# Fitting a minibinder to a strand edge on a NERD domain-containing protein

An exposed β-strand offers backbone hydrogen bonds to almost any sequence, but a partner strand must also fit its side chains to whatever lies around it. On this target, a NERD domain-containing protein from Bacillota, the surroundings mix hydrophobic side chains with charges of both signs.

Target sequence: MMNMEMGESLVAAYLKYVERIPIVAHNVRFHQGQGEIDLIAIDPSAGRVIVCEVATHIDGMLYGAGYETTRDKVRDKLLRGRAYARDHFRGWQHEFQQWAPVVRPKLAAMLLHLEEELRTQGMNVSMVINGRYAERVDELRRVAAQTVSATDEPAFRLLQILEHLCRD

Starting minibinder, 68 residues: MVEIEVERDGDYINITIYGYDDDGNVVSETNIDAPDDADEEHEVVFPIPVDEDGDEVEVRLSFTVPRR

Predicted starting complex, target first:
Amino acid sequence: MMNMEMGESLVAAYLKYVERIPIVAHNVRFHQGQGEIDLIAIDPSAGRVIVCEVATHIDGMLYGAGYETTRDKVRDKLLRGRAYARDHFRGWQHEFQQWAPVVRPKLAAMLLHLEEELRTQGMNVSMVINGRYAERVDELRRVAAQTVSATDEPAFRLLQILEHLCRD
Amino acid sequence: MVEIEVERDGDYINITIYGYDDDGNVVSETNIDAPDDADEEHEVVFPIPVDEDGDEVEVRLSFTVPRR
């Protein structure tokens, strides 16, 4: 809970400043705090929408009793995002992403298998986990190092500060 | 009922859309960051929940986005 908003800010910053997607919606909340979608990046010029689920645990991603339950919950979240995109962005290109910084090896293999399974069914899914997550953060850090302008993403401002520290 | 707040924040405008039920309770909150003043105008429709049963009000927003 403590890092959920910061992790969403990090992903939003990537979408805004690396992917250069112009519109990002986040924190879609329903009654009793049962919000279903963490981030939606909207590029109307390209007719493209990216629906993102964001996990922030650095001690490993785990929902419920085990890895199979966790994989199944990730599947369910991605499928709900697909239903949302089909209902509200009909005719657009749809992309779906699960972001997680640290995923233990066995679960990571299961999630990559899920990615392949969903892609075979025609769903454009990416598991942005572990090394893939780190690569995207590295891209974002390089952009942060080259900018000093104000930002509405606290995670990006933190990266800007860190990248500009100790400059000779 | 729907309430919309708009604020300029850095490179973007920040739009917050609240959905309220008949008793005045906030049942949804959607936060949108979009460019403030850019080249191409586009409309996007956001479904905003206004009760526990999933009733939604469609909010249509017009944005300007940078030309590709």

At the start, Asn31 and Asp33 on the binder's third strand pair with the backbone of target His26 and Val24. The fourth and fifth strands cover a largely nonpolar surface that includes target Ile23, Ile42 and Pro44. Each design mutates the best sequence so far, called the template. Every structure and binding effect here is computed, and none is measured.

## 1. Positions 27, 47 and 68

What happens on mutating the binder's valine 27 to leucine, proline 47 to glutamate and arginine 68 to lysine?

Prediction: Computed binding goes down sharply. In the template, Pro47 on the fourth strand rests against target Tyr84 and His88, Arg68 forms a salt bridge with target Asp43, and Val27 makes only glancing contact. The variant cannot be placed reliably on the target. A carboxylate may be a poor substitute for proline against aromatic rings, though any of the mutations could contribute.

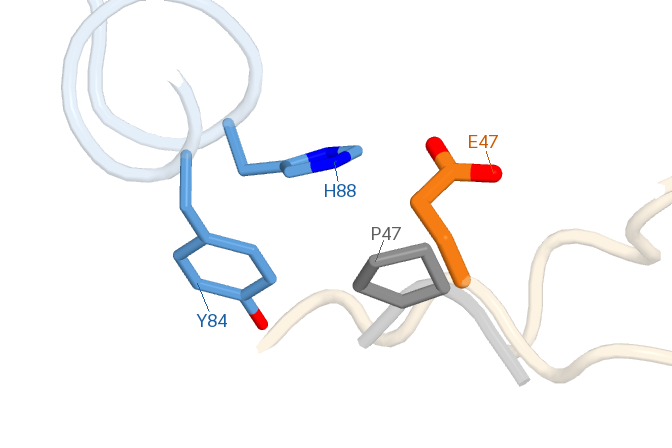
Proline 47 to glutamate, overlaid on the template's pose near target Tyr84 and His88, with the old side chain gray, the new one orange and target residues blue. Dashes in these pictures mark polar contacts in a single prediction; the text follows the consensus of the predictions, so the two can differ.

## 2. Positions 32 and 35

How does the binder respond to isoleucine 32 to lysine with proline 35 to glutamate?

Prediction: The pair is computed to be highly unfavorable, and no dependable binding mode emerges. Both positions lie on the third strand, where Ile32 grazes target Ile23, Val24 and Ala25, and Pro35 sits against target Pro22. Charges here would probably lose water without gaining a partner.

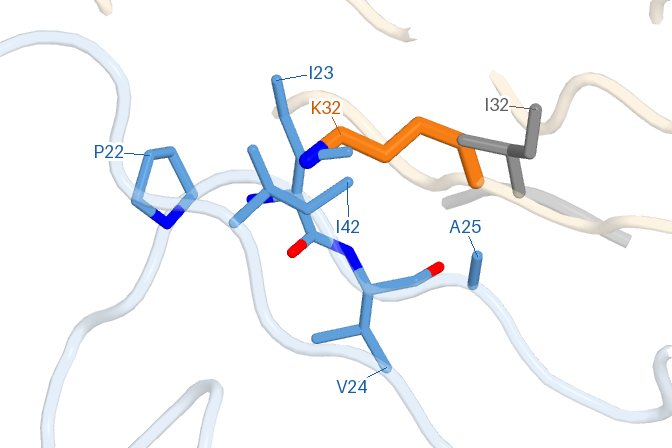
Isoleucine 32 to lysine, overlaid on the template's pose near target Ile23, Val24 and Ala25.

## 3. Positions 35 and 49

What if proline 35 to glutamate comes with proline 49 to aspartate?

Prediction: Predicted binding is far weaker. The template's prolines lie against target Pro22 and Phe30, respectively, while the variant's placement is uncertain. Acids seem ill suited to these nonpolar neighbors, and losing two rigid rings may also alter the backbone.

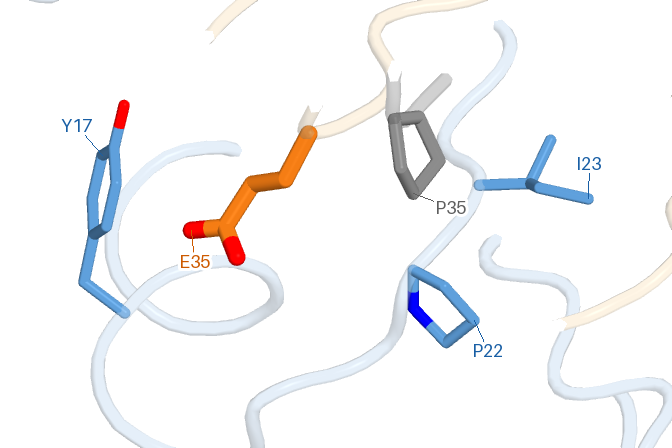
Proline 35 to glutamate, overlaid on the template's pose near target Tyr17, Pro22 and Ile23.

## 4. Positions 28 and 34

What follows from serine 28 to glutamine and alanine 34 to valine, both on the third strand?

Prediction: These mutations are expected to hurt greatly. Binder Ser28 has no lasting target contact, and Ala34 only brushes target Pro22 and Ile23. Larger side chains might crowd the paired strands, but without a trustworthy model of the variant complex, the contacts leave the loss unexplained.

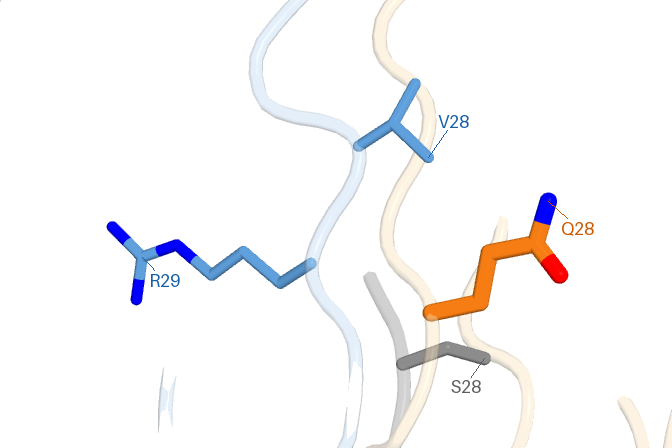
Serine 28 to glutamine, overlaid on the template's pose near target Val28 and Arg29.

## 5. Positions 33 and 44

What is the effect of aspartate 33 to serine with valine 44 to leucine?

Prediction: Computed binding goes up. Binder Asp33 has a salt bridge to target Lys16, but also sits near the negative charges of target Asp152 and Glu153. Serine keeps the backbone pairing and hydrogen-bonds to both Lys16 and Asp152, plausibly relieving repulsion. On the fourth strand, Leu44 retains contact with target Ile42 and trades target Phe89 for Trp92. Neither mutation can be credited alone, and both enter the new template.

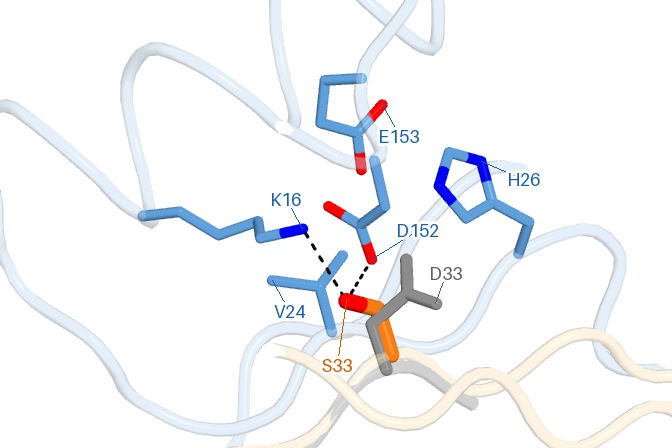
Aspartate 33 to serine, with target Lys16, Val24, Asp152 and Glu153.

## 6. Positions 9, 29 and 31

How do aspartate 9 to valine, glutamate 29 to aspartate and asparagine 31 to isoleucine fare together?

Prediction: This design is superior by the score. On the first strand, Val9 lies against target Asp152 as the aspartate does, but without the like charge. Binder Asp29 makes hydrogen bonds, one involving backbone, with target Asn27, which the longer glutamate hardly engages. Ile31 keeps the backbone pairing with target His26 and adds packing against target Met2.

Binder Asn14 and Thr30 also gain hydrogen bonds, to target Asp152 and the backbone of target Asn27, respectively. Less repulsion and fuller strand pairing may share the credit. The template now takes on all three mutations.

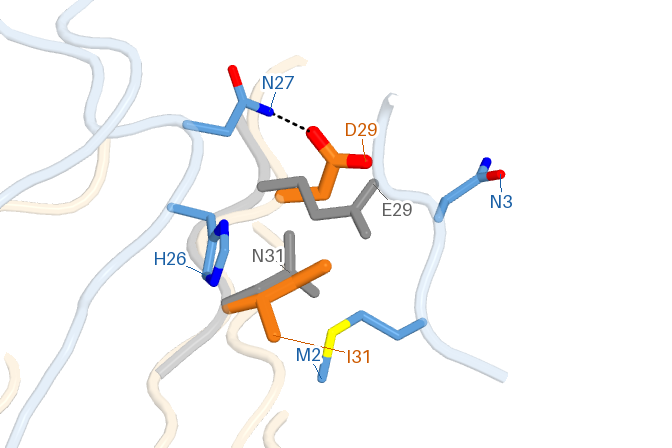
Asparagine 31 to isoleucine and glutamate 29 to aspartate, with target Met2, Asn3, His26 and Asn27.

## 7. Positions 7, 12 and 68

What comes of glutamate 7 to glutamine, tyrosine 12 to leucine and arginine 68 to proline?

Prediction: The combination is computed to be strongly unfavorable. Tyr12, on the binder's second strand, lies against target Lys16 and Asp152, which leucine scarcely reaches. Pro68 touches target Ser45 but lacks arginine's hydrogen bond to the backbone of target Arg20. Position 7 has little contact either way, so the other two losses are likelier causes.

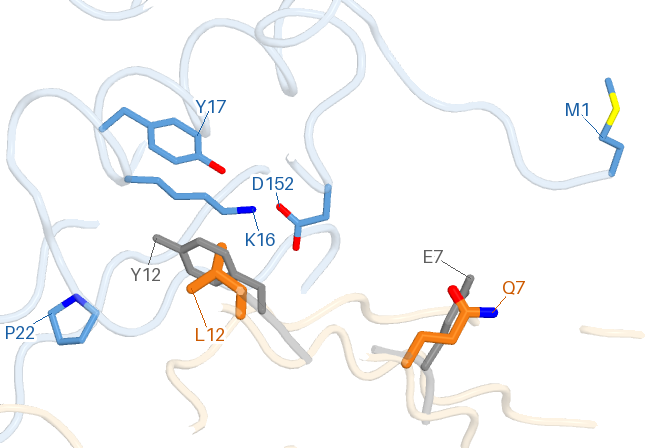
Tyrosine 12 to leucine and glutamate 7 to glutamine, with target Met1, Lys16, Tyr17 and Asp152.

## 8. Positions 12, 56 and 58

What about tyrosine 12 to tryptophan, glutamate 56 to methionine and glutamate 58 to aspartate?

Prediction: Predicted binding is much weaker. Trp12 keeps tyrosine's partners and adds packing and a hydrogen bond with target Tyr17. On the fifth strand, Met56 replaces a hydrogen bond to the backbone of target His31 with packing, while Asp58 gains a hydrogen bond to that histidine. Contacts with target Met2 and Trp92 disappear elsewhere, which may outweigh the gains.

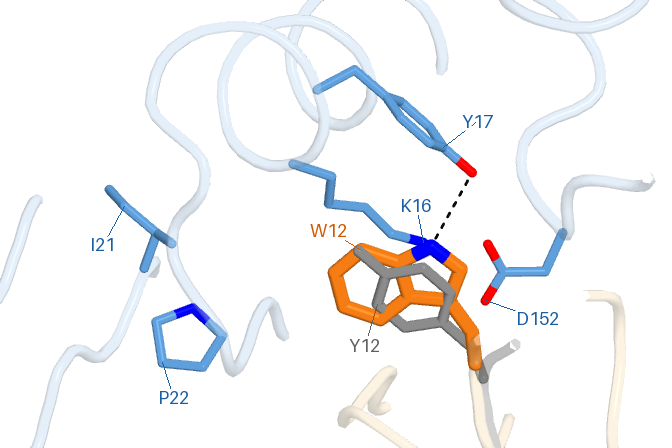
Tyrosine 12 to tryptophan, with target Lys16, Tyr17 and Asp152.

## 9. Positions 12, 16 and 26

How does tyrosine 12 to tryptophan do alongside threonine 16 to alanine and valine 26 to glutamate?

Prediction: By the score, this design is inferior to the template. Trp12 again holds tyrosine's contacts and hydrogen-bonds to target Tyr17. Binder positions 16 and 26 have no persistent target contact before or after, so the contacts do not account for the decline.

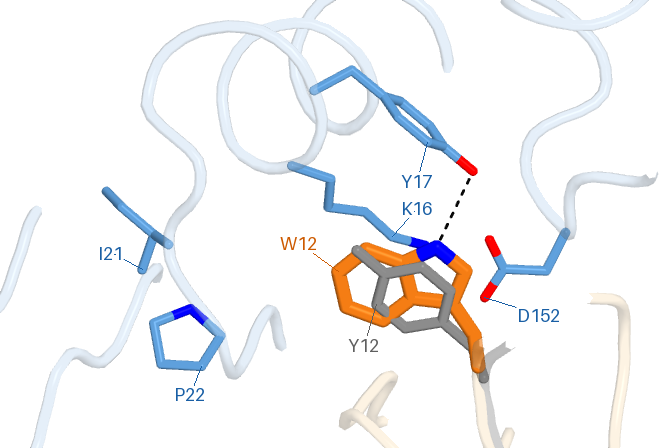
Tyrosine 12 to tryptophan beside target Lys16, Tyr17, Pro22 and Asp152.

## 10. Positions 12, 35 and 58

Where do tyrosine 12 to tryptophan, proline 35 to leucine and glutamate 58 to aspartate lead?

Prediction: Computed binding goes down steeply. Trp12 leaves target Asp152 and picks up target Tyr17 and Pro22. Leu35, which unlike proline has a backbone NH, adds a backbone hydrogen bond with Pro22. Position 58 has no stable target contact with either acid. Binder Asn14 loses target Met2 and binder Leu44 loses target Trp92, suggesting a shifted fit.

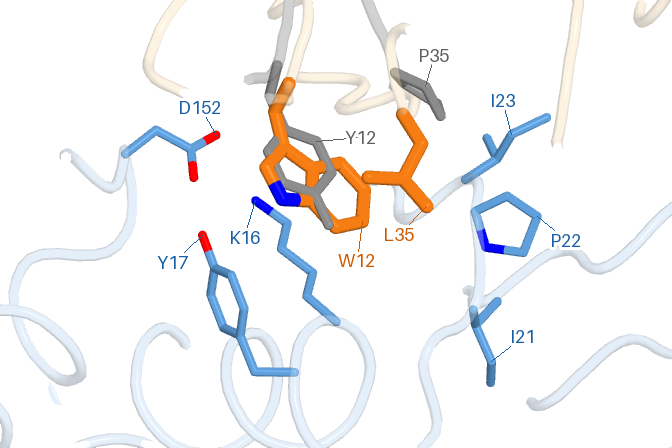
Tyrosine 12 to tryptophan and proline 35 to leucine, with target Lys16, Tyr17, Pro22 and Asp152.

## 11. Positions 10, 56 and 65

What results from glycine 10 to aspartate, glutamate 56 to arginine and valine 65 to threonine?

Prediction: The set is expected to hurt considerably. Loop residue Asp10 gains packing against target Ala150. Arg56 lies against target Phe30 and His31 but forfeits glutamate's hydrogen bond to the target backbone. Thr65 keeps valine's neighbors, target Pro22, Ile23 and Pro44, so a hydroxyl now faces a nonpolar patch. That mismatch and the lost bond are both plausible costs.

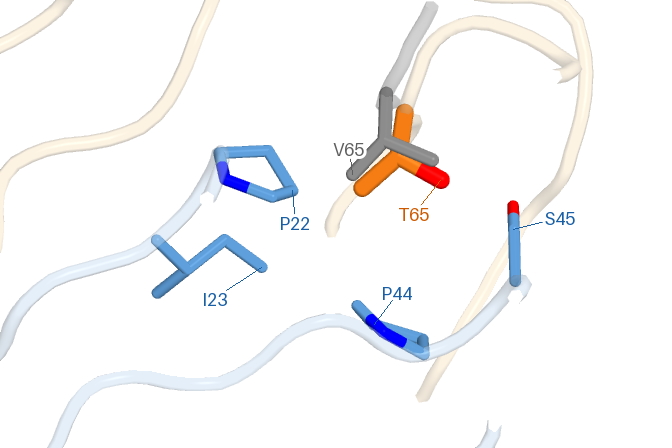
Valine 65 to threonine, with target Pro22, Ile23, Pro44 and Ser45.

## 12. Positions 12 and 35

What do tyrosine 12 to tryptophan and proline 35 to leucine do as a pair?

Prediction: Predicted binding is weaker than the template's. Both residues make the same contacts as in design 10, and the same packing on target Met2 and Trp92 is lost. Design 10 differs only by binder Asp58 and falls further, implying that this mutation has its own cost, perhaps because aspartate suits β-strands poorly.

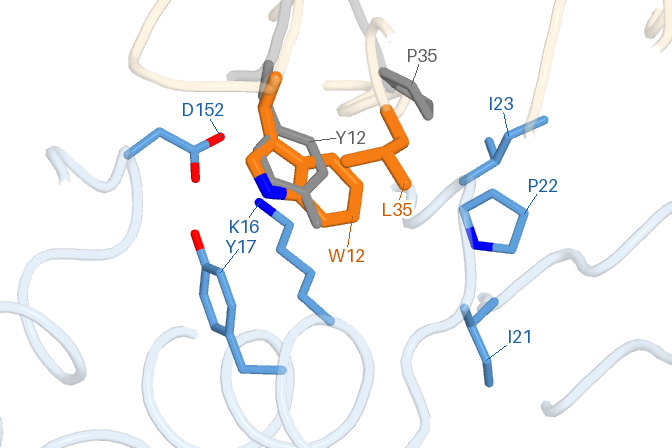
Tyrosine 12 to tryptophan and proline 35 to leucine beside target Lys16, Tyr17, Pro22 and Ile23.

## 13. Positions 12, 14 and 42

How does the template take tyrosine 12 to isoleucine, asparagine 14 to lysine and histidine 42 to phenylalanine?

Prediction: The result is far inferior by the score. On the fourth strand, Phe42 keeps histidine's contact with target Pro44 and adds target Ile23, Ile42 and Trp92. However, Ile12 loses target Lys16, and Lys14 gives up asparagine's packing and its hydrogen bond to target Asp152. Despite the opposite charges, no salt bridge replaces that bond, so geometry may matter more here.

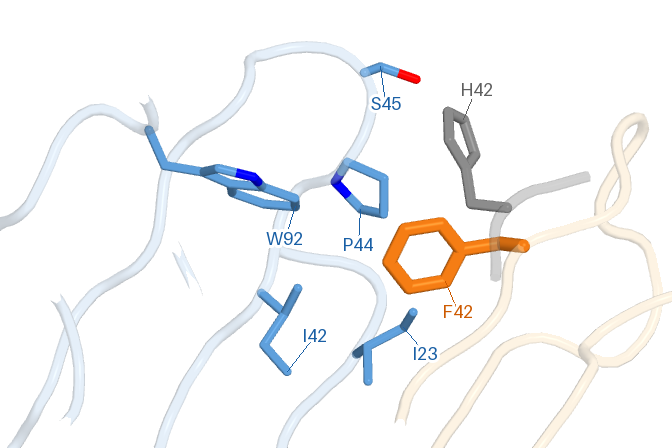
Histidine 42 to phenylalanine, with target Ile23, Ile42, Pro44 and Trp92.

## 14. Positions 29 and 56

What is the outcome of aspartate 29 to arginine with glutamate 56 to methionine?

Prediction: Together they are computed to be very unfavorable. Arg29 merely skims target Asn27 and the target's N-terminus, losing aspartate's hydrogen bonds. Met56 touches target His31 without bonding to its backbone. Removing polar anchors at both places probably explains the drop.

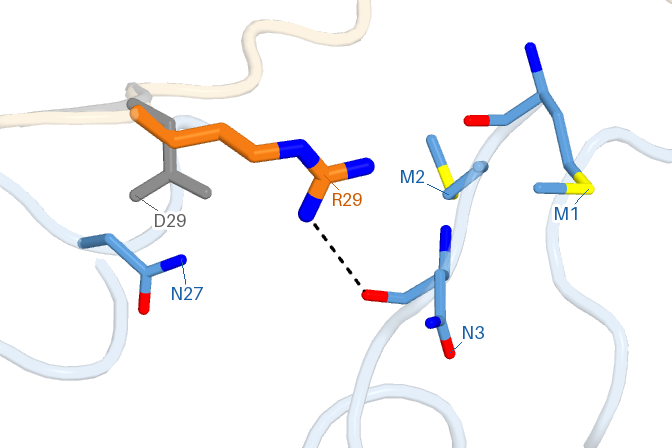
Aspartate 29 to arginine, with target Met1, Met2, Asn3 and Asn27.

## 15. Positions 10, 32 and 49

What happens with glycine 10 to methionine, isoleucine 32 to valine and proline 49 to leucine?

Prediction: Computed binding goes down by a wide margin. Met10 gains target Ala150 and Thr151, and Leu49 reaches beyond target Arg29 to Gln32 and Gly33. The shorter Val32 loses its hold on target Ala25, and binder Asn14 loses its hydrogen bond to target Asp152. Replacing glycine and proline may also disturb the binder's shape.

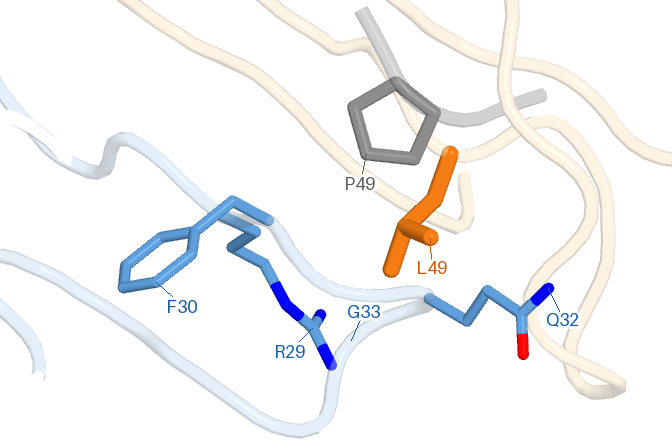
Proline 49 to leucine, with target Arg29, Phe30, Gln32 and Gly33.

## 16. Positions 12, 32 and 42

How do tyrosine 12 to tryptophan, isoleucine 32 to valine and histidine 42 to phenylalanine combine?

Prediction: They are expected to hurt substantially. Trp12 bonds to target Tyr17 and Phe42 reaches target Trp92, but binder Leu44 loses Trp92 and binder Glu40 loses its hydrogen bond to target Ser45. Val32 again falls short of target Ala25. Larger rings apparently do not make up for these losses.

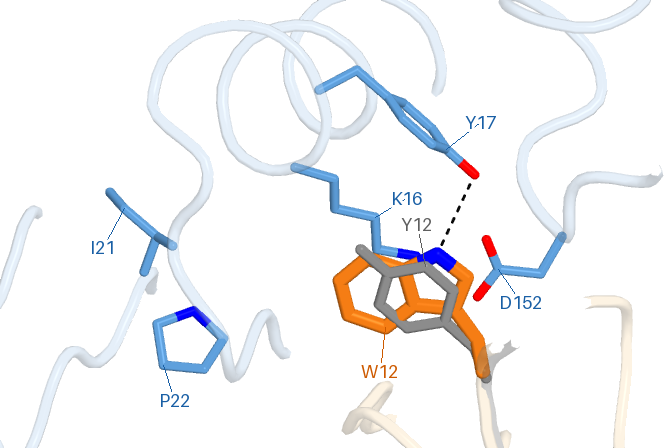
Tyrosine 12 to tryptophan among target Lys16, Tyr17, Pro22 and Asp152.

## What the predictions favor

Design 6 is the best overall, with far stronger predicted binding than the start. It carries aspartate 9 to valine, glutamate 29 to aspartate, asparagine 31 to isoleucine, aspartate 33 to serine and valine 44 to leucine.

Final sequence: MVEIEVERVGDYINITIYGYDDDGNVVSDTIISAPDDADEEHELVFPIPVDEDGDEVEVRLSFTVPRR

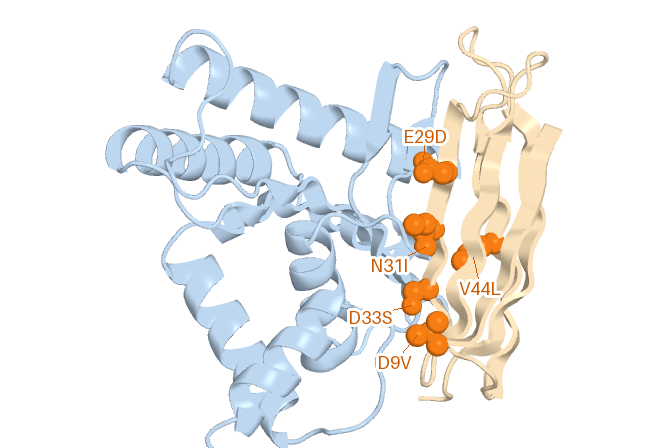
The whole final complex, with the target pale blue, the binder pale orange and side chains that differ from the start as orange spheres.

The predictions favor a third strand paired with target Val24, His26 and Asn27. It carries a short hydrogen-bonding residue at binder position 29 and isoleucines at 31 and 32 to reach target Met2 and Ala25. Around target Asp152, they favor uncharged binder residues: nonpolar Val9, hydrogen-bonding Asn14 and Ser33, and Tyr12, which also reaches target Lys16.

Binder Pro35, Leu44, Phe46, Phe63 and Val65 supply nonpolar cover for target Pro22, Ile23, Ile42, Pro44 and Trp92. Binder Pro47 and Pro49 extend that packing, and Glu56 holds the backbone of target His31.

Because the mutations come in groups, individual preferences remain inferences. The predictions disfavor designs that put charges at binder positions 32, 35, 47 or 49, shorten Ile32, replace Tyr12, or give up the hydrogen bonds of Asn14, Asp29 and Glu56, even when bulkier side chains add contacts in exchange.